Mutating a nanobody against a phage ABA sandwich domain-containing protein

The target is a phage ABA sandwich domain-containing protein from a Pseudomonadota bacterium, possibly a single domain of it: MLKNDPATMPASKTLNNLIAEEFMKLVPWPEQDPWKPGKLFKSRPAVEGEKPKPIEAPDYSGKIAPAWRVLEKINRQHPVELKSDITGQWFVKFGKRSVVGETAPLAICRAALLSLRPAREIEEDSSEY

The starting nanobody, numbered sequentially rather than by an antibody scheme: EVQLVESGGGLVQPGGSLRLSCAASGVNPGFNTMGWFRQAPGKGREFVATHLSLGGYGRTNYADSVKGRFTISRDNAGNSVYLQMNSLRAEDTAVYYCLFVDLNVPPNAEPEPYWGQGTQVTVSS

Co-folded model of the target and the binder:
């Protein structure tokens, strides 16, 4: 079923929120339901002593600048290749795995989600109850 | 069509334990969140715990009031979620609702929650 594969998630706020929290490790703003769209995160103040502000997830799946930060993070643990073909498809290879997307930001985000899985695709299951 | 059936509620003394179960049908495995919210009499629905599944990657999240006492888990197929509740207190008395959210939605749509009918947990001496 294609719906269950990170390589099929579309560009969206849902994907941006997942990348923000699960891969980029942005801290959710308090008192929000963890599943709602439009989820907010704590900003990272540039000046010591300033308090965080609520921000939306960067548009990782729609814009190359935020997506590039995601690619750089993948590259800390894996060699990466980013390629396109003449039809406009984009491919990200990292380690022995690869993904495709109709844009570079999307392919990068799909790669980031896939990188969260163990290389053998062993789903983590609680064996307690 | 998504259907959620909770079970495992009941009456228990303070310090006791209960295990809630929720079975989902009509769902696709993979990209979803399952979890538990609760509603005490006269109060709004309150987050308890969630388990995010991204096809081989799982992440749990807990309300501060239950951390260390409650444990959320799923079966291997990912269609059922469980809540092990230990060291129960009177303030844990509530109707506990199972939550399911399919995260693989179209780009212009928002994920929508599906709720079970609830199971009563009563902690009383």
């Amino acid at each position: 079923m294609l719906k269950n594969d990170p390589a099929t998630m579309p560009a969206s706020k849902t994907l941006n929120n997942l990348i923000a929290e699960e891969f980029m490790k942005l801290v959710p703003w308090p008192e929000q339901d963890p599943w709602k769209p439009g989820k907010l995160f704590k900003s990272r103040p540039a000046v010591e002593g300033e308090k965080p502000k609520p921000i939306e997830a960067p548009d990782y799946s729609g814009k190359i600048a935020p997506a590039w930060r995601v690619l750089e993070k993948i590259n800390r643990q894996h060699p990466v290749e980013l390629k396109s073909d003449i039809t406009g498809q984009w491919f990200v290879k990292f380690g022995k795995r690869s993904v495709v997307g109709e844009t570079a930001p999307l392919a990068i985000c799909r790669a980031a989600l896939l990188s969260l899985r163990p290389a053998r695709e062993i789903e983590e299951d609680s064996s307690e109850y | 069509e998504v259907q959620l059936v909770e079970s495992g509620g009941g009456l228990v003394q303070p310090g006791g334990s209960l295990r809630l179960s929720c079975a989902a049908s009509g769902v696709n495995p993979g990209f979803n969140t399952m979890g538990w919210f609760r509603q005490a009499p006269g109060k709004g629905r309150e987050f308890v715990a969630t388990h995010l599944s991204l096809g081989g990657y799982g992440r749990t999240n807990y309300a501060d009031s239950v951390k260390g006492r409650f444990t959320i888990s799923r079966d291997n197929a990912g269609n059922s979620v469980y809540l092990q509740m230990n060291s129960l207190r009177a303030e844990d008395t509530a109707v506990y609702y199972c939550l399911f959210v399919d995260l693989n939605v179209p780009p212009n749509a928002e994920p929508e929650p599906y709720w079970g009918q609830g199971t009563q947990v009563t902690v009383s001496s």

Every structure, and every rise, fall or standstill in binding, is computed rather than measured.

Q: In the first step, what does T50M/P106G do to the starting nanobody?

A: Computed binding goes up. In CDR2, T50 only grazes target P34, whereas M50 packs against target W35, plausibly because a long nonpolar side chain reaches the ring better. In CDR3, P106 has no lasting contact and G106 brushes target S12, while binder P107 leaves target P10. Neither mutation can be credited alone, and the pair becomes the running best.

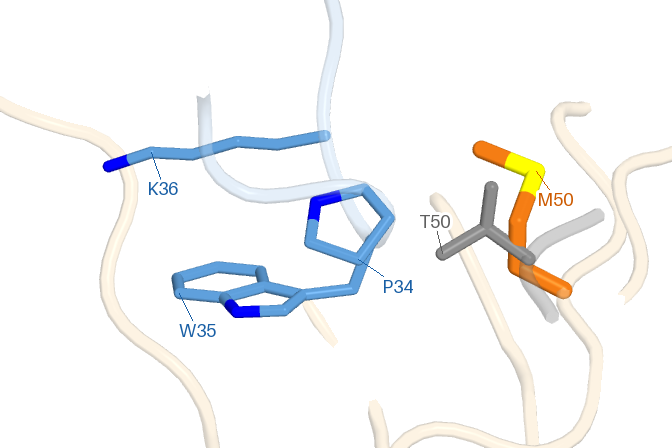
T50M beside target P34, W35 and K36, with the old side chain gray, the new one orange and target residues blue. Only one of the repeated predictions is pictured each time, with dashes for its possible hydrogen bonds; the description keeps to bonds found in a majority of the models.

Q: What follows from E110L in CDR3?

A: The nanobody is predicted to bind more weakly. E110 forms salt bridges with target K36 and K39, which leucine exchanges for packing on target P37. Binder L103 shifts from P37 to target T14, and binder M50 and L52 gain packing, but this apparently cannot replace the charge pairing. E110 stays.

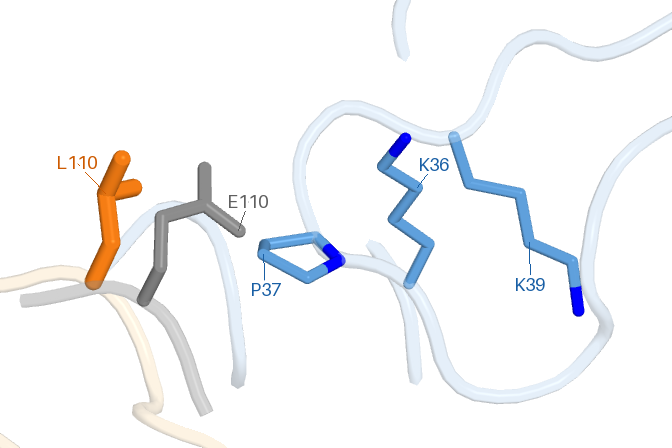
E110L with target K36, P37 and K39.

Q: How does M50T/V105T compare with the running best?

A: Computed binding goes down. Position 50 in CDR2 still touches target W35 as threonine, and in CDR3, T105 hydrogen-bonds to target T14, which V105 merely skims. The contacts do not explain the decline, and neither mutation is kept.

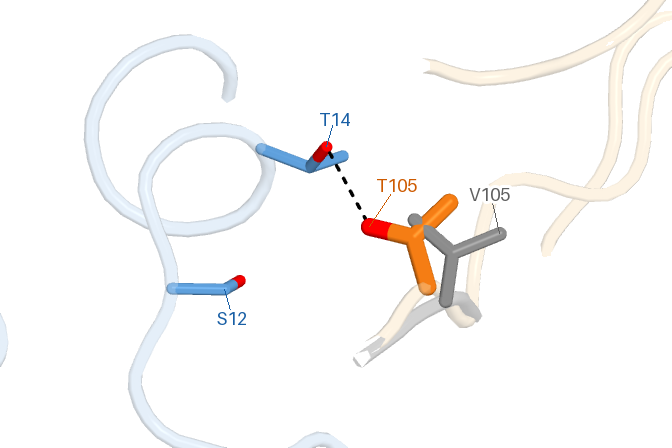
V105T with target S12 and T14.

Q: What happens with F31L/R59Y?

A: Computed binding drops sharply, and the variant cannot be placed reliably on the target. In the running best, F31 of CDR1 lies against target D5, P6, M9 and L113, and R59 of CDR2 makes salt bridges with target E21 and E22. Leucine lacks the broad ring and tyrosine lacks the charge, so either could be responsible. Both are discarded.

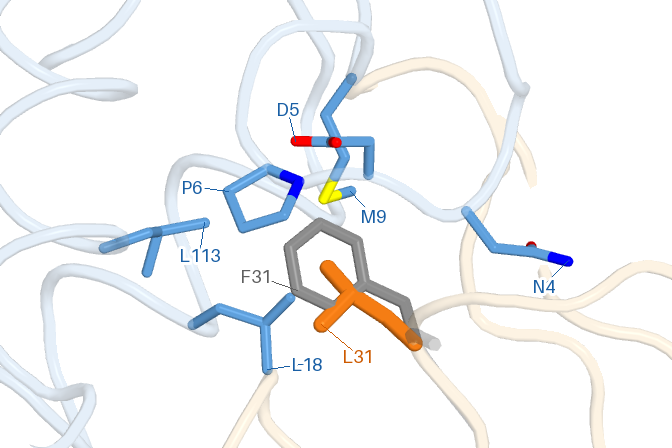
F31L, laid onto the earlier design's pose, with target residues including D5, P6, M9 and L113.

Q: What is the effect of L52I in CDR2?

A: The design is predicted to bind much more weakly. L52 packs against target E22, while isoleucine makes only glancing contact with target L18, E22 and P37. The two side chains are equal in size, but isoleucine branches nearer the backbone, which suggests that shape matters here. Leucine is retained.

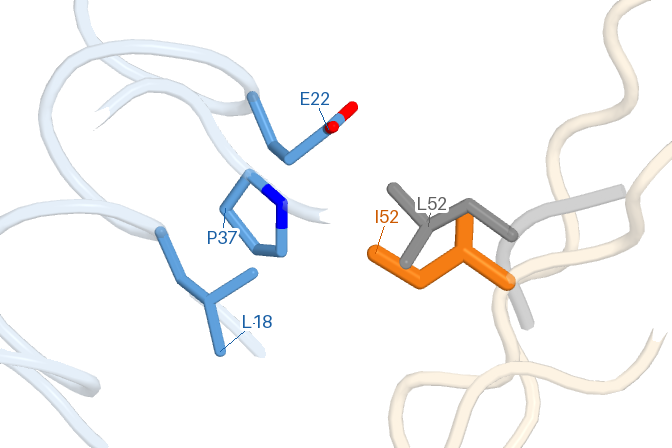
L52I with target L18, E22 and P37.

Q: And the same exchange in CDR3, L103I?

A: Computed binding goes down. L103 rests on target P37, and isoleucine keeps that contact while adding target L18. The contacts offer no reason for the loss, though the branched side chain may sit less comfortably in the loop. The running best keeps L103.

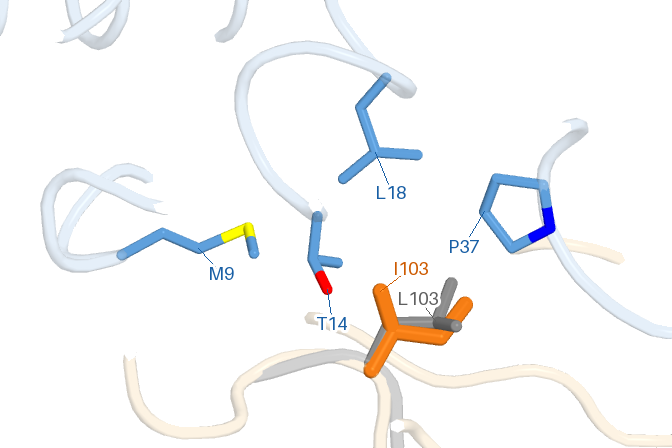
L103I with target M9, T14, L18 and P37.

Q: What does L52P/G56T do in CDR2?

A: Weaker binding is predicted, in a different pose. Before, L52 sits against target E22 and G56 skims target R117 and P118. Afterwards, P52 lies on target V100, and T56 hydrogen-bonds to target S98 and packs on S98 and V99. Adding proline and removing glycine both restrict the backbone, which may disfavor the original fit. The pair is dropped.

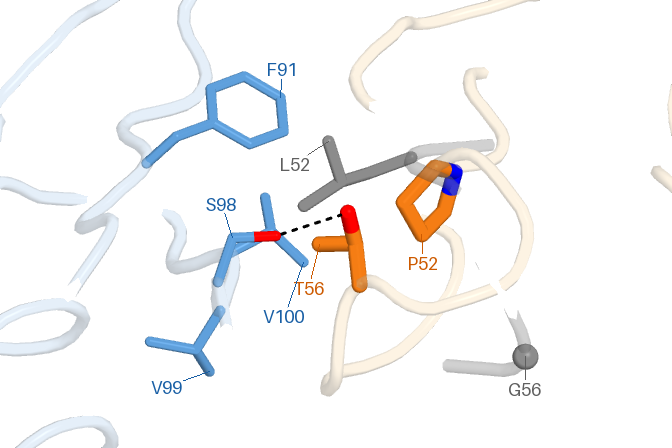
L52P/G56T with target F91, S98, V99 and V100, the old binder laid onto the new pose.

Q: How does N104D/G106T in CDR3 fare?

A: Computed binding is essentially unchanged. N104 lightly touches target T8, M9 and P10, and D104 brushes only M9. T106 loses the faint contact of G106 with target S12, while binder P107 regains target P10. Little seems to be given up or gained, and the running best stands.

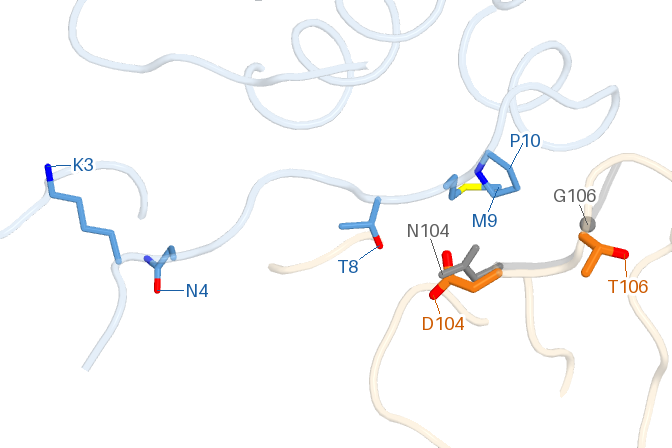
N104D/G106T with target K3, N4, T8, M9 and P10.

Q: What comes of R59K/P107V?

A: Computed binding falls a long way, with no dependable pose. R59 in CDR2 pairs with target E21 and E22, whereas P107 in CDR3 only grazes target A11, S12 and K13. Lysine keeps the charge but may not bridge the glutamates as arginine's broad tip can. Losing proline could also loosen CDR3, so the cause stays open. Neither is adopted.

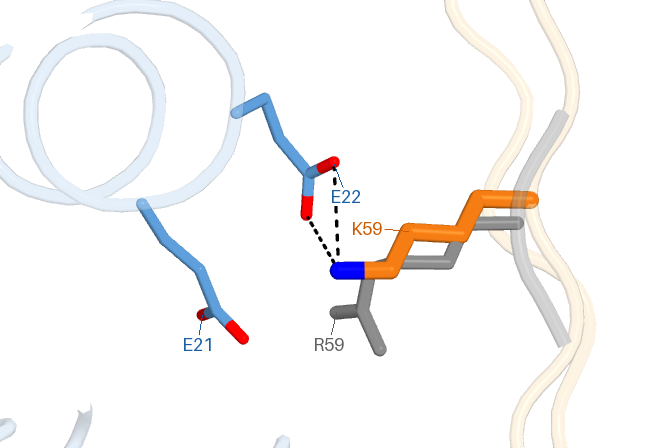
R59K with target E21 and E22.

Q: What about L103T/V105M in CDR3?

A: This variant is predicted to bind far more weakly, and its position on the target is uncertain. Beforehand, L103 packs on target P37, and V105 sits at the edge of target P10, S12 and T14. Threonine offers less nonpolar surface and methionine needs more room, but their effects cannot be separated. L103 and V105 remain.

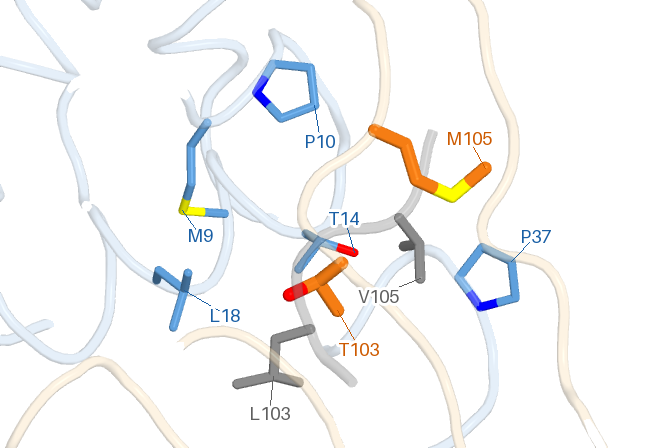
L103T/V105M with target M9, P10, T14, L18 and P37.

Q: What does N28D/P29S do in CDR1?

A: The nanobody is predicted to bind more tightly. In the running best, neither N28 nor P29 holds a steady contact. Now the backbones of binder D28 and G30 hydrogen-bond to the backbone of target K3, and S29 brushes target L2 and K3. Binder V105 also settles on target T14. Since the new bonds use the main chain, a better loop shape is a likely explanation. The pair enters the running best together.

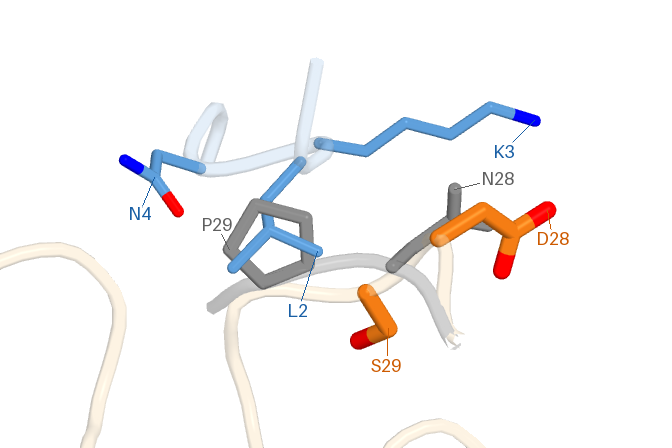
N28D/P29S with target L2, K3 and N4.

Q: Where does S29R/A109G lead?

A: Computed binding goes down. R29 in CDR1 loses the light contact of S29 with target L2 and K3, while position 109 in CDR3 skims target T14 either way. Binder N61 gains a hydrogen bond to the backbone of target P34, but binder G30, F31 and V105 let go of target K3, D5 and T14, respectively. Arginine near a lysine may unsettle CDR1, though the glycine could contribute. Both are rejected.

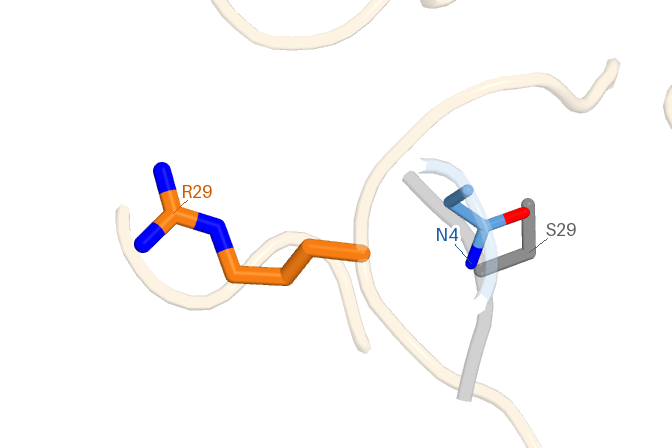
S29R with target N4, the old binder laid onto the new pose.

Q: What is the result of N108D in CDR3?

A: Computed binding stays about level. N108 has no lasting contact, and aspartate only just reaches target K13. The charges are complementary, but so slight an encounter probably adds little. N108 is kept.

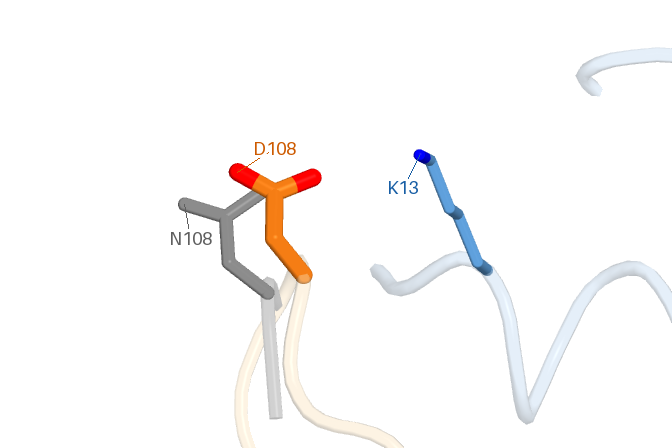
N108D with target K13.

Q: How does G56R/V105E turn out?

A: Predicted binding weakens. In CDR2, G56 skims target R117, P118 and E121, whereas R56 comes close to the like charge of target R97. In CDR3, E105 gives up valine's packing on target T14 and only grazes target P10. Binder G30 also loses its bond to target K3, though binder N61 gains one to target P34. Repulsion and lost packing are both plausible causes, and the pair is set aside.

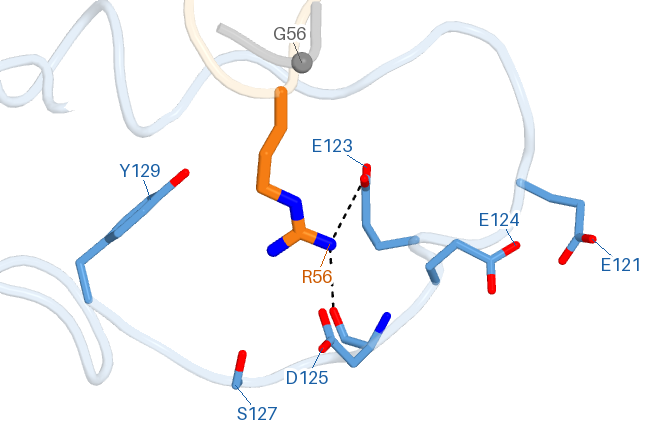
G56R with target residues including E121, E123, E124 and D125.

Q: What happens with Y57R in CDR2?

A: Computed binding goes down steeply. Y57 hydrogen-bonds to target E22 and packs against E22 and L116. Arginine might seem a natural partner for glutamate, yet it lies on target P118 instead, and binder F31 loses target D5. The site appears to need tyrosine's combination of ring and hydroxyl, so Y57 stays.

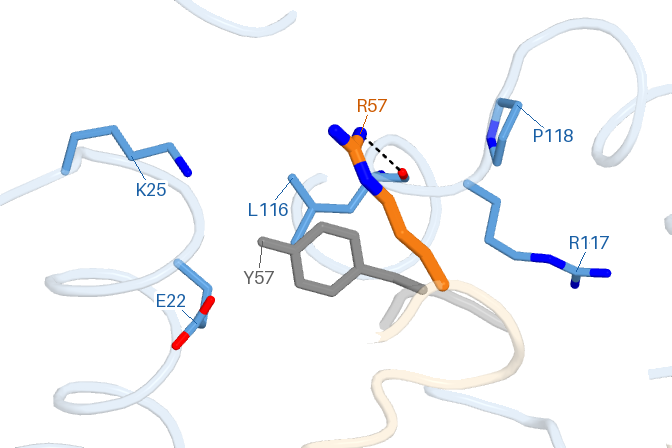
Y57R with target E22, K25, L116, R117 and P118.

Q: What does N104I do in CDR3?

A: Tighter binding is predicted. N104 by now packs on target M9, and isoleucine covers both T8 and M9, while binder E110 gains packing on target K39. A nonpolar side chain probably suits the methionine and the threonine's methyl group better than an amide does. N104I joins the running best.

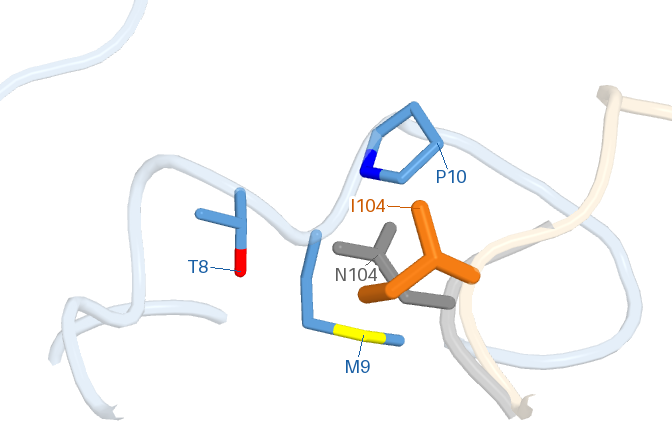
N104I with target T8, M9 and P10.

Q: On this background, what does S53N/N108D do?

A: Computed binding hardly moves. In CDR2, S53 has no steady contact and N53 brushes target L2. In CDR3, D108 forms a salt bridge with target K13, which N108 only grazes. As with N108D alone, no benefit appears, perhaps because water competes for these charges. The running best is unchanged.

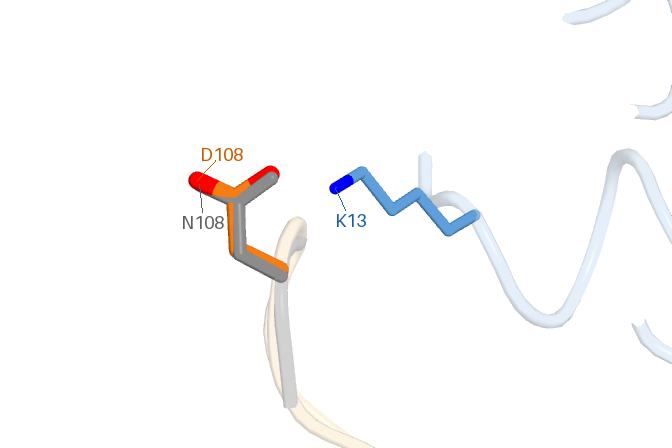
N108D with target K13.

The best design overall carries N28D/P29S/T50M/N104I/P106G. It is predicted to bind much more tightly than the start, and its interface is modelled with confidence.

Its sequence is: EVQLVESGGGLVQPGGSLRLSCAASGVDSGFNTMGWFRQAPGKGREFVAMHLSLGGYGRTNYADSVKGRFTISRDNAGNSVYLQMNSLRAEDTAVYYCLFVDLIVGPNAEPEPYWGQGTQVTVSS

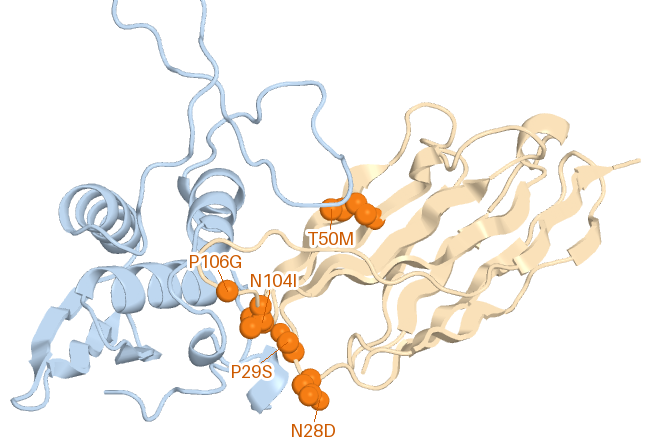
The whole final complex, with the target pale blue, the binder pale orange and side chains that differ from the start as orange spheres.

The predictions favor a binder that meets the helix bearing target L18, E21 and E22 with precisely shaped CDR2 side chains: leucine at 52, tyrosine at 57 and arginine at 59, supported by L54. The evidence is most direct for L52 and Y57, since R59 changes only alongside other mutations. On the target's P34 to K39 loop, they favor nonpolar cover for W35 from binder F37, M50, L99, V101 and P113, leucine at 103 against P37, and an acidic residue at 110 for K36 and K39.

Near the target's N terminus, the favored design has a CDR1 backbone able to bond with K3, the ring of F31 over P6 and M9, isoleucine at 104 on T8 and M9, and valine at 105 on T14. The predictions argue against isoleucine at 52 or 103, arginine at 57 and leucine at 110, and less directly against arginine at 29 or 56. An acid at 108 brings no computed gain, even when it forms a salt bridge.